# Fitting a minibinder to the sigma factor SigW

A tyrosine on one of the target's helices offers a binder both an aromatic ring to rest against and a hydroxyl for hydrogen bonding. The target is the ECF RNA polymerase sigma factor SigW, from a termite gut metagenome.

Target sequence: MNPQEETLYIQRILAGEIELFSLFLDRYSHPLYLFTLQIISSPLDAEELVQDVFMKAFRNLRGYRSECRFSTWLYRIAYHTAISAVRKKKQKFFYLEENLFTNVPDDNNDELFYPTDNEEKLEKLVRSVDLLEAEEKAVITLFYYEEKPIAEIAEILKLSPVNVKVKLHRIRKKLSILINSK

Starting minibinder: MAELKKEQFAVLYLDLITLYILQGGGMSPEEVYEYAEEFAEENFDEEDAEEVMRKYERALKKLKD

In silico complex, binder last:
Amino acid sequence: MNPQEETLYIQRILAGEIELFSLFLDRYSHPLYLFTLQIISSPLDAEELVQDVFMKAFRNLRGYRSECRFSTWLYRIAYHTAISAVRKKKQKFFYLEENLFTNVPDDNNDELFYPTDNEEKLEKLVRSVDLLEAEEKAVITLFYYEEKPIAEIAEILKLSPVNVKVKLHRIRKKLSILINSK
Amino acid sequence: MAELKKEQFAVLYLDLITLYILQGGGMSPEEVYEYAEEFAEENFDEEDAEEVMRKYERALKKLKD
Repeated sequence: MNPQEETLYIQRILAGEIELFSLFLDRYSHPLYLFTLQIISSPLDAEELVQDVFMKAFRNLRGYRSECRFSTWLYRIAYHTAISAVRKKKQKFFYLEENLFTNVPDDNNDELFYPTDNEEKLEKLVRSVDLLEAEEKAVITLFYYEEKPIAEIAEILKLSPVNVKVKLHRIRKKLSILINSK
Repeated sequence: MAELKKEQFAVLYLDLITLYILQGGGMSPEEVYEYAEEFAEENFDEEDAEEVMRKYERALKKLKD
């Protein structure tokens, strides 16, 4: 479904053909589920959150002004909802605070060219991404997994494109240090 | 389970390796690209390896803008 077709369907829904909204559910439920799952890490919570996103989108459909693509607007709702959910969980874990530098086996081990070294670094990357802040996970997911243009990521996150690039650089530098640390 | 994680994170991993190596020197951009090809071929079947490399190239292009 192209953006022009989506606009026409939205107009018809607002005119009373509300059953057509299921087309957006069919198209966007799975991508939004995968996106939110990367942020909140619970499949059941992610499914519930996606339902909340579509309920909010439907209730606020008249407020969609077509200043961005409808998919961008949906992702914006999903992002906001997911960040709020993570923050509520952080309040429950009043004391979760533990440092990132846990128990490094050896901090001055020189790297050798072995295939197992790459596999070890990849596993370390997976763990390091899990430790990122929710906002950082969103940026990584949108850029690397969803392959969205920087401009669209900026619209979803309500940031400038320059700020998205700065965040990407900082996250990449942080992750590079973590996977190469001793 | 590890294979699913590898596919999901492969492009990010290759981009981090590219950033780290090019900042530190020691390998040319061509050598880094060859490393990425070998990584993809060793860890994925031919079709998935080609897709990983296309995604890696697209990510590099977007970051240069």

That tyrosine is Tyr144. The binder has 65 residues, so higher numbers always belong to the target, and lower ones belong to the binder unless marked otherwise. All structures and binding outcomes here are computed, not measured. Each mutant is built on and compared with the baseline, the best design so far.

## 1. F9V

Phe9, on binder helix 1, lies against Leu125, Val126, Val129 and Tyr145. As a result of F9V, predicted affinity increases. Val9 touches Leu122, Leu125 and Val126, while Gln8 gains a hydrogen bond to the Tyr145 backbone. A smaller hydrophobic side chain may let the helix settle more comfortably. The mutation is kept.

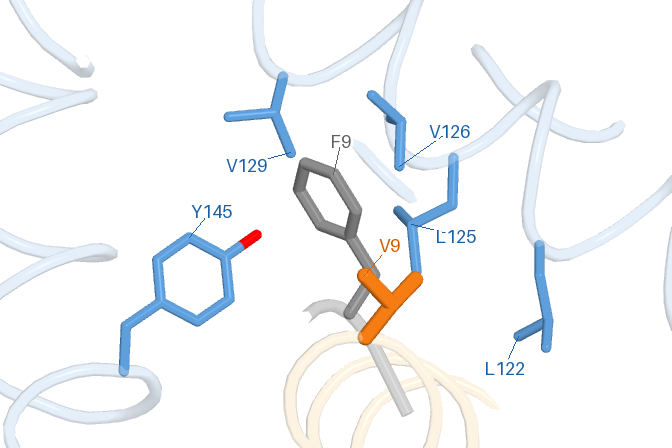
F9V near target Leu122, Leu125, Val126 and Tyr145, with the old side chain gray, the new one orange and target residues blue. Each close-up shows one of several predicted models, with close polar atoms joined by dashes; only those that persist from model to model count as bonds in the text.

## 2. K5F+Y35E+K62Q

Lys5 and Tyr35 have no stable partners in this baseline, while Lys62, on helix 3, touches Phe143 and hydrogen-bonds to the Glu147 backbone. These mutations yield a binder predicted to be tighter. Phe5 meets the target's Leu34 and Tyr145, and Gln62 keeps Phe143 while packing against Ile150 and bonding to its backbone. Glu35 finds no partner. Either new foothold could explain the gain, and all three mutations carry forward.

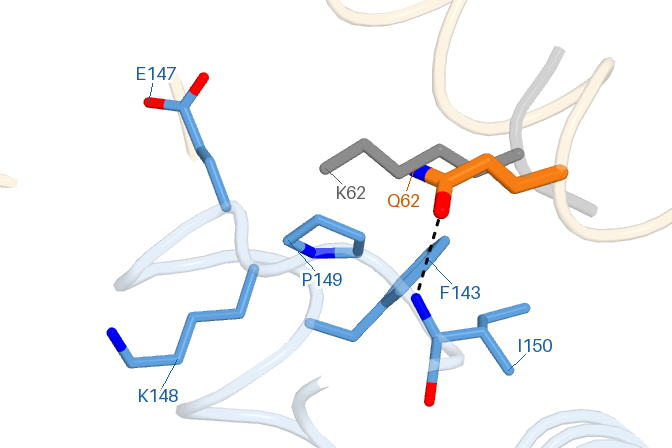
K62Q beside target Phe143, Glu147 and Ile150.

## 3. D15S+L16I+Q23E

Along helix 1, Asp15 hydrogen-bonds to Tyr144, Leu16 rests on Leu125, Arg172 and Leu175, and Gln23 grazes His169. With these mutations, the binder likely ranks above the baseline in predicted affinity. Ser15 preserves the Tyr144 bond, Ile16 adds Ser176, and Glu23 hydrogen-bonds to His169. An acid plausibly suits this basic stretch of the target, though its contribution is not isolated. All three join the baseline.

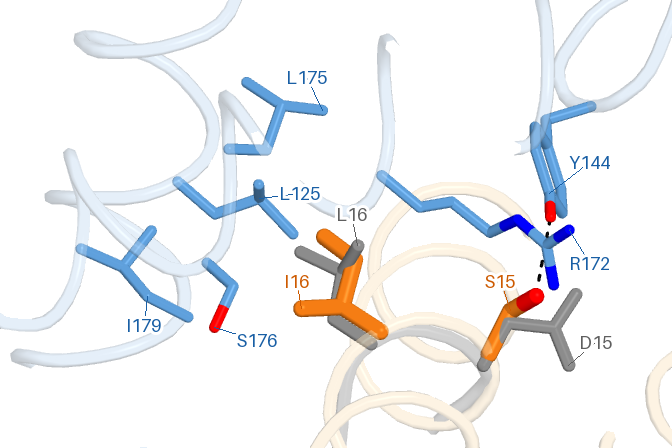
L16I and D15S near target Leu125, Tyr144, Arg172 and Ser176.

## 4. E38R

Glu38, on helix 2, makes no lasting contact with the target. After E38R, predicted affinity holds. Arg38 also lacks a partner, which probably explains why reversing the charge matters so little. The baseline stands.

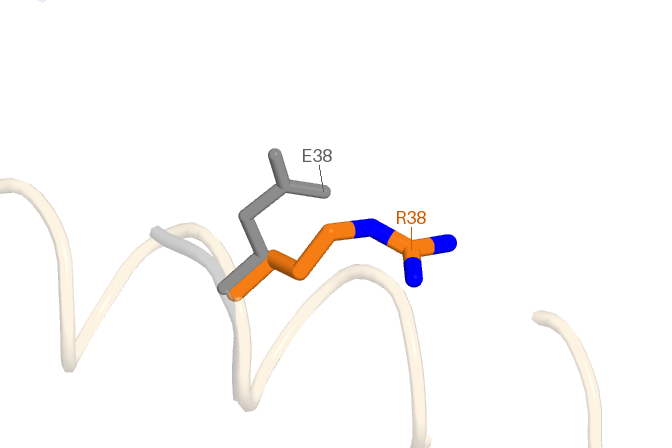
E38R, with no target residue close enough to draw.

## 5. F5Y+Y13F+S15L

Phe5 touches Tyr145, Tyr13 lies across Lys121, Leu122, Leu125 and Ile179, and Ser15 bonds to Tyr144. Together these mutations yield a far looser binder in the prediction and are dropped. Tyr5 keeps its contact, but Phe13 loses Ile179 and Leu15 cannot make the hydrogen bond. Removing the Tyr13 hydroxyl or placing a branched side chain beside Tyr144 may be costly, but the effects cannot be separated.

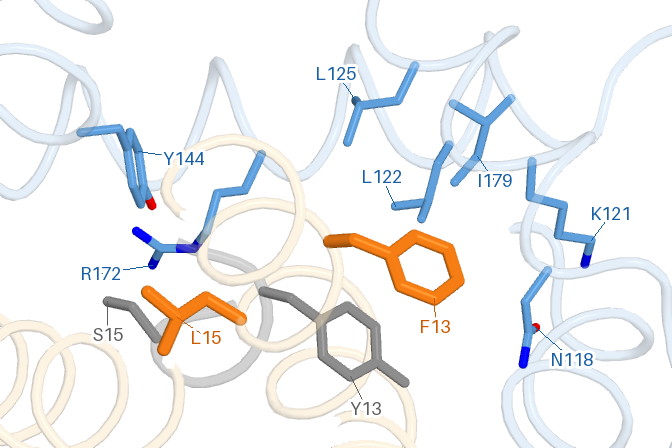
Y13F and S15L near target Lys121, Leu122, Tyr144 and Ile179.

## 6. Q8N+R58K+D65Q

Gln8 touches Tyr144 and Tyr145 and bonds to Glu147, Arg58 brushes Glu147, and the Asp65 backbone bonds to Lys165. This mutant likely ranks alongside the baseline in predicted affinity and is not adopted. Asn8 bonds to the Tyr144 backbone instead, and the other two positions keep their contacts. One polar link seems to substitute for another.

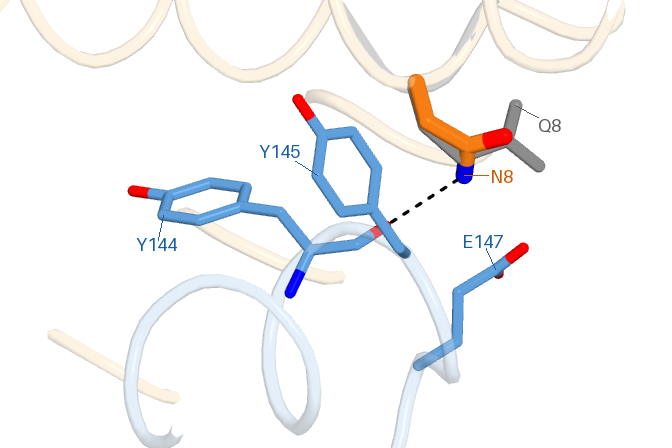
Q8N beside target Tyr144, Tyr145 and Glu147.

## 7. F5V+Y13K+K55R

Phe5 rests on Tyr145, Tyr13 covers the patch around Leu122, and Lys55 forms a salt bridge with Glu147. As a result of these mutations, predicted affinity falls sharply. The binder shifts, Val5 loses contact, and Lys13 joins Arg55 in pairing with Glu147. Replacing a ring with a charge at a largely hydrophobic patch plausibly drives the move. The baseline is unchanged.

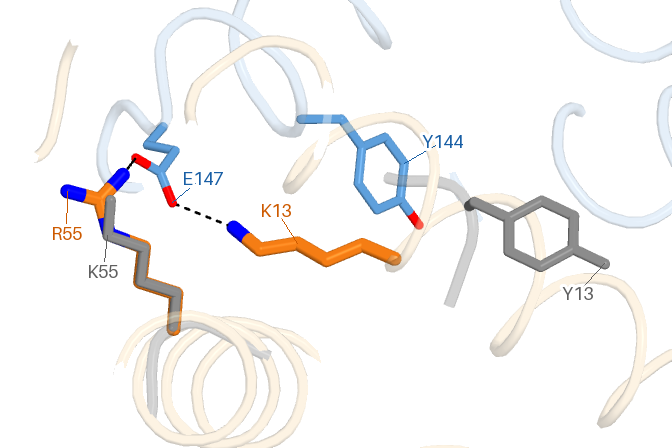
Y13K and K55R near target Tyr144 and Glu147, with the old binder laid onto the new pose.

## 8. A10P+L12Y+S15Y

Ala10 skims Leu122, Leu12 nestles among Leu125, Ile140, Tyr144 and Leu175, and Ser15 bonds to Tyr144. This combination yields a much looser binder in the model and is discarded. The binder repositions, leaving Tyr12 only glancing contacts. Proline tends to disrupt helices and both tyrosines may crowd the interface, so there are several possible causes.

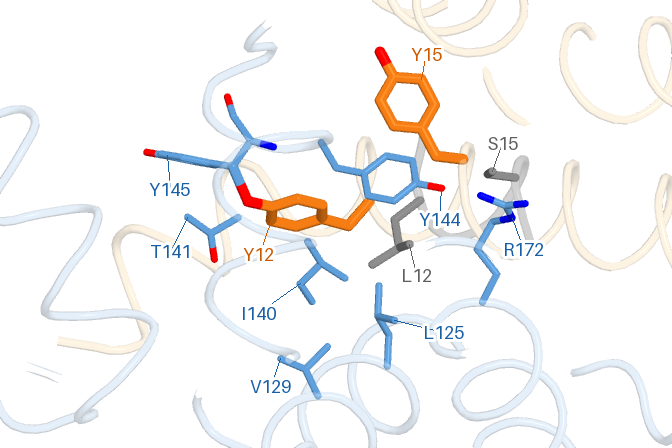
L12Y and S15Y near target Leu125, Ile140, Tyr144 and Tyr145.

## 9. L12A+E23L+R58G

Leu12 fills its hydrophobic pocket, Glu23 bonds to His169, and Arg58 lightly touches Glu147. With these mutations, the binder is predicted to rank far below the baseline, which stays. Ala12 reaches only Tyr144, and Leu23 and Gly58 have no stable partners. An underfilled pocket is a likely cost, alongside the lost hydrogen bond and a glycine that may loosen helix 3.

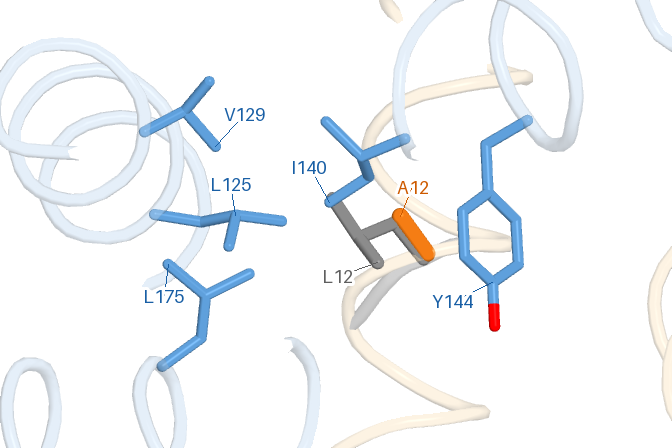
L12A among target Leu125, Ile140, Tyr144 and Leu175.

## 10. L12Q+L19M+K55Q

Leu12 occupies the same pocket, Leu19 lies on His169 and Arg172, and Lys55 pairs with Glu147. As a result of these changes, modelled affinity drops steeply, and none is kept. Gln12 bonds to Tyr145 but loses Ile140 and Leu175. Met19 adds Lys173, while Gln55 trades the salt bridge for a hydrogen bond. The new contacts probably cannot repay the lost hydrophobic packing and charge pairing.

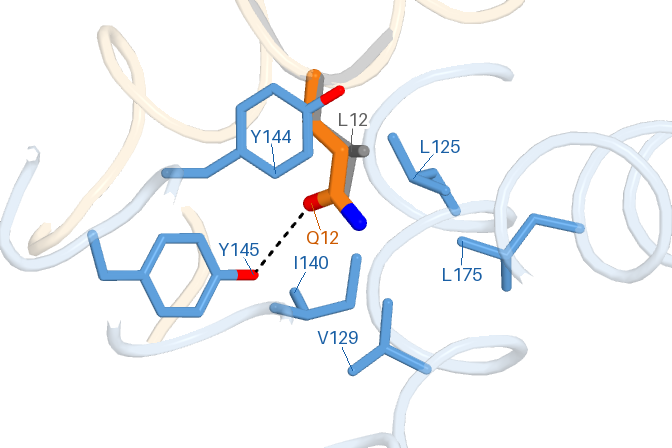
L12Q among target Leu125, Ile140, Tyr144, Tyr145 and Leu175.

## 11. F5I+E23R+K55Y

Phe5, Glu23 and Lys55 engage Tyr145, His169 and Glu147, respectively. Mutating them this way yields a binder predicted to be far looser, so the baseline remains. The mutant cannot be placed reliably on the target, leaving no contacts to explain the result. Chemistry suggests that Arg23 may be repelled near Arg172 and Lys173, and Tyr55 cannot form a salt bridge.

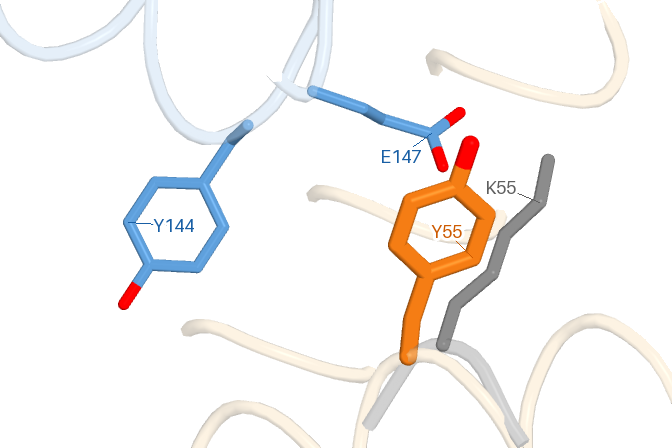
K55Y near target Tyr144 and Glu147, with the mutant laid onto the earlier design's pose.

## 12. E42N

Glu42, on helix 2, hydrogen-bonds to Asn118. With E42N, the binder is expected to rank alongside the baseline. Asn42 has no persistent contact, suggesting that the bond adds little, perhaps because water can replace it. The mutation is not retained.

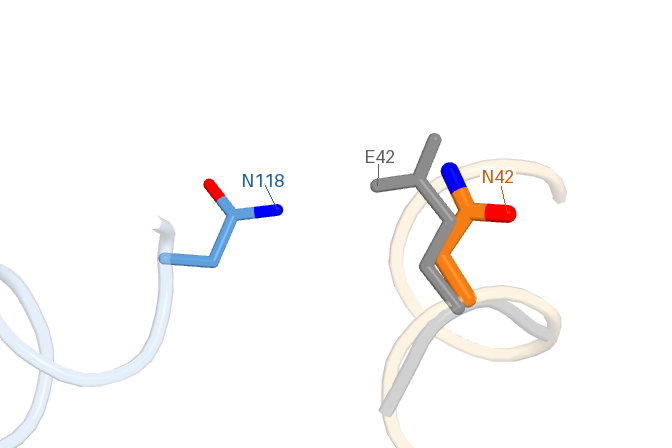
E42N beside target Asn118.

## 13. A2P+L19V+E23K

Ala2 grazes Val126, Leu19 rests on His169 and Arg172, and Glu23 bonds to His169. As a result of these mutations, predicted affinity decreases, and they are set aside. None of the new residues holds a contact. Valine may be too short to reach, and lysine brings a positive charge toward an already basic surface.

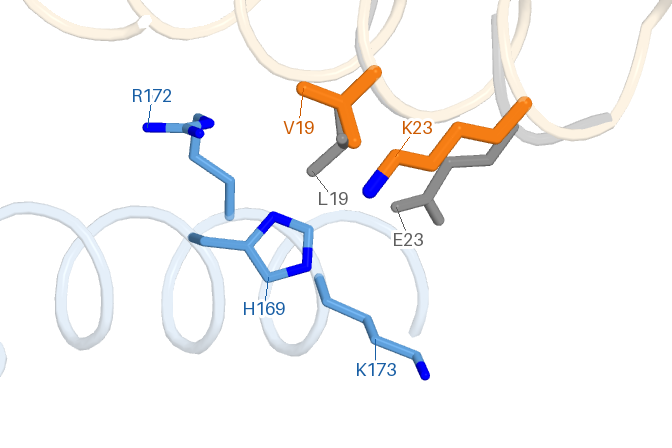
L19V and E23K near target His169, Arg172 and Lys173.

## 14. Q8Y+S15Y+L19D

Gln8 bonds to Glu147, Ser15 bonds to Tyr144, and Leu19 covers His169 and Arg172. Applied to the baseline, these mutations yield a far looser predicted binder and are rejected. Both new tyrosines touch Tyr144, but the two hydrogen bonds disappear. Asp19 exchanges its packing for a salt bridge with Arg172, which apparently cannot offset those losses and the added bulk.

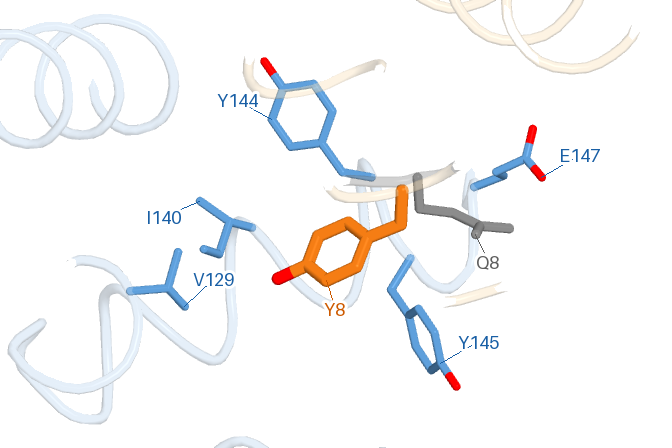
Q8Y near target Tyr144, Tyr145 and Glu147.

## 15. Q8M+Y20A+L63Y

Gln8 bonds to Glu147, Tyr20 brushes Ser176, and Leu63, on helix 3, sits against Phe143, Leu168 and Arg172. This mutant likely ranks far below the baseline in computed affinity and goes no further. Met8 keeps its packing without the hydrogen bond, Ala20 loses contact, and Tyr63 retains only Arg172. A poor fit of the larger ring and the missing polar link may both contribute.

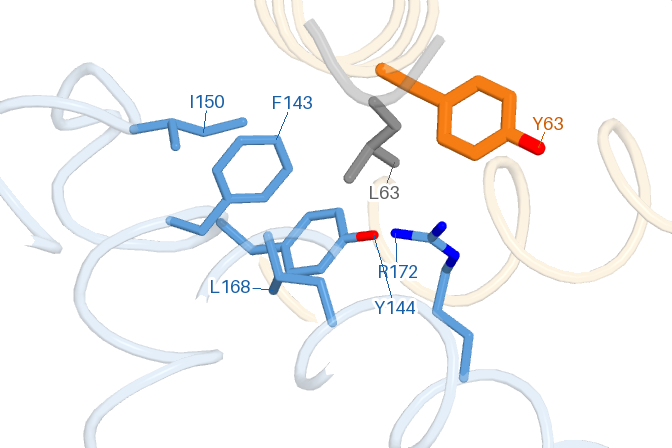
L63Y near target Phe143, Leu168 and Arg172.

## 16. S15M+Y33V+D65Q

Ser15 bonds to Tyr144, Tyr33 has no regular partner, and Asp65 meets Lys165 through its backbone. With these changes, predicted affinity holds, and the baseline stays. Met15 lies against Tyr144 without a hydrogen bond, while contacts at positions 33 and 65 are unchanged. That bond therefore seems dispensable, and its loss alone is unlikely to explain the Leu15 and Tyr15 mutants. Flexible methionine may simply fit more easily.

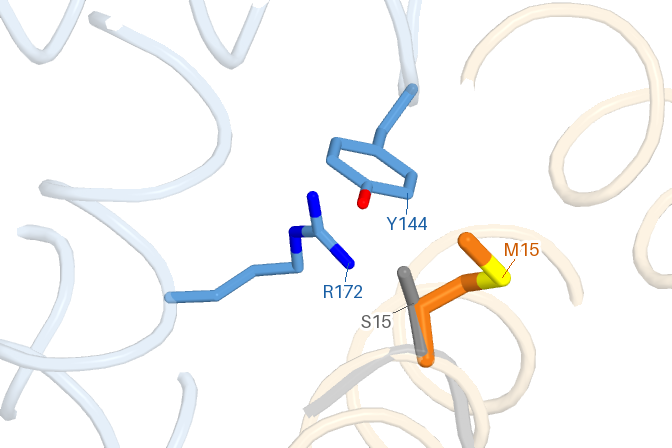
S15M beside target Tyr144 and Arg172.

## 17. K6R+E38R+F39Y

Lys6 and Glu38 lack stable contacts in this baseline, and Phe39, on helix 2, touches Asn118 and Leu122. These mutations yield a tighter predicted binder and are kept. Arg6 forms a salt bridge with Glu119, Arg38 grazes Tyr114, and Tyr39 meets Phe113 and hydrogen-bonds to Asn118. Tyr13 also gains a bond to the Leu112 backbone, and Ile21 reaches Asn109 and Leu112. Since E38R alone is neutral, Arg6 and Tyr39 are the likelier contributors.

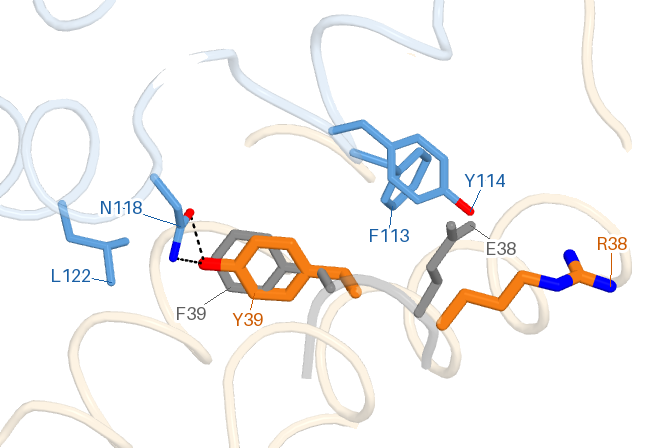
F39Y and E38R near target Phe113, Tyr114, Asn118 and Leu122.

## 18. L4Q+I17V+D65Q

Leu4 has no lasting partner, Ile17 touches Leu112 and Phe113, and Asp65 only just reaches Lys165. With these mutations, the binder is predicted to rank alongside the baseline, so they are not adopted. Val17 keeps both neighbours and the other two positions remain peripheral, which probably explains the even result.

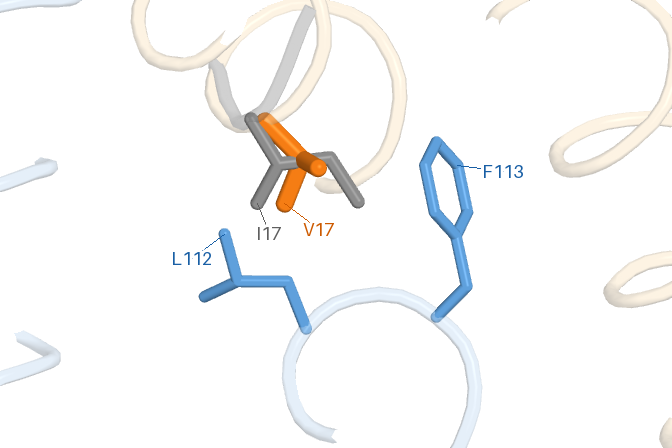
I17V beside target Leu112 and Phe113.

## The resulting design and what the target wants

Mutant 17 is the best design, with a confidently modelled interface and a predicted ranking far above the start. It carries K5F+K6R+F9V+D15S+L16I+Q23E+Y35E+E38R+F39Y+K62Q.

Final sequence: MAELFREQVAVLYLSIITLYILEGGGMSPEEVYEEAERYAEENFDEEDAEEVMRKYERALKQLKD

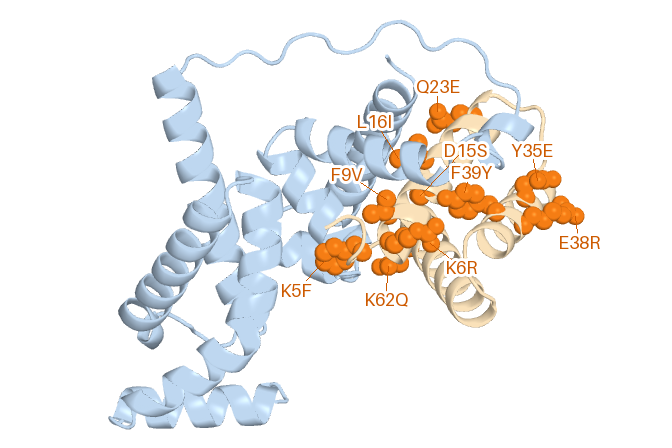
The final complex, with the target pale blue, the binder pale orange and side chains that differ from the start as orange spheres.

The predictions favor a well-fitted hydrophobic face on helix 1: valine rather than phenylalanine at 9, leucine at 12 in the pocket beside Tyr144, tyrosine at 13, isoleucine at 16 and leucine at 19. Position 8 suits an amide, and position 15 accepts serine or methionine. Of these preferences, only Val9 is tested alone, and the rest are inferred from combinations.

Around that face, they favor Phe5 against Tyr145, Tyr39 by Phe113 and Asn118, and Gln62 and Leu63 against Phe143. Charges complement the target, with Arg6 facing Glu119, Lys55 facing Glu147, and Glu23 facing His169 and Lys173.

The changes to avoid are those seen in mutants with weaker predicted binding: a small, polar or aromatic residue at 12, lysine at 13, proline within helix 1, tyrosine at 8, 15 or 63, a shorter side chain at 19, a positive charge at 23, and loss of the positive charge at 55.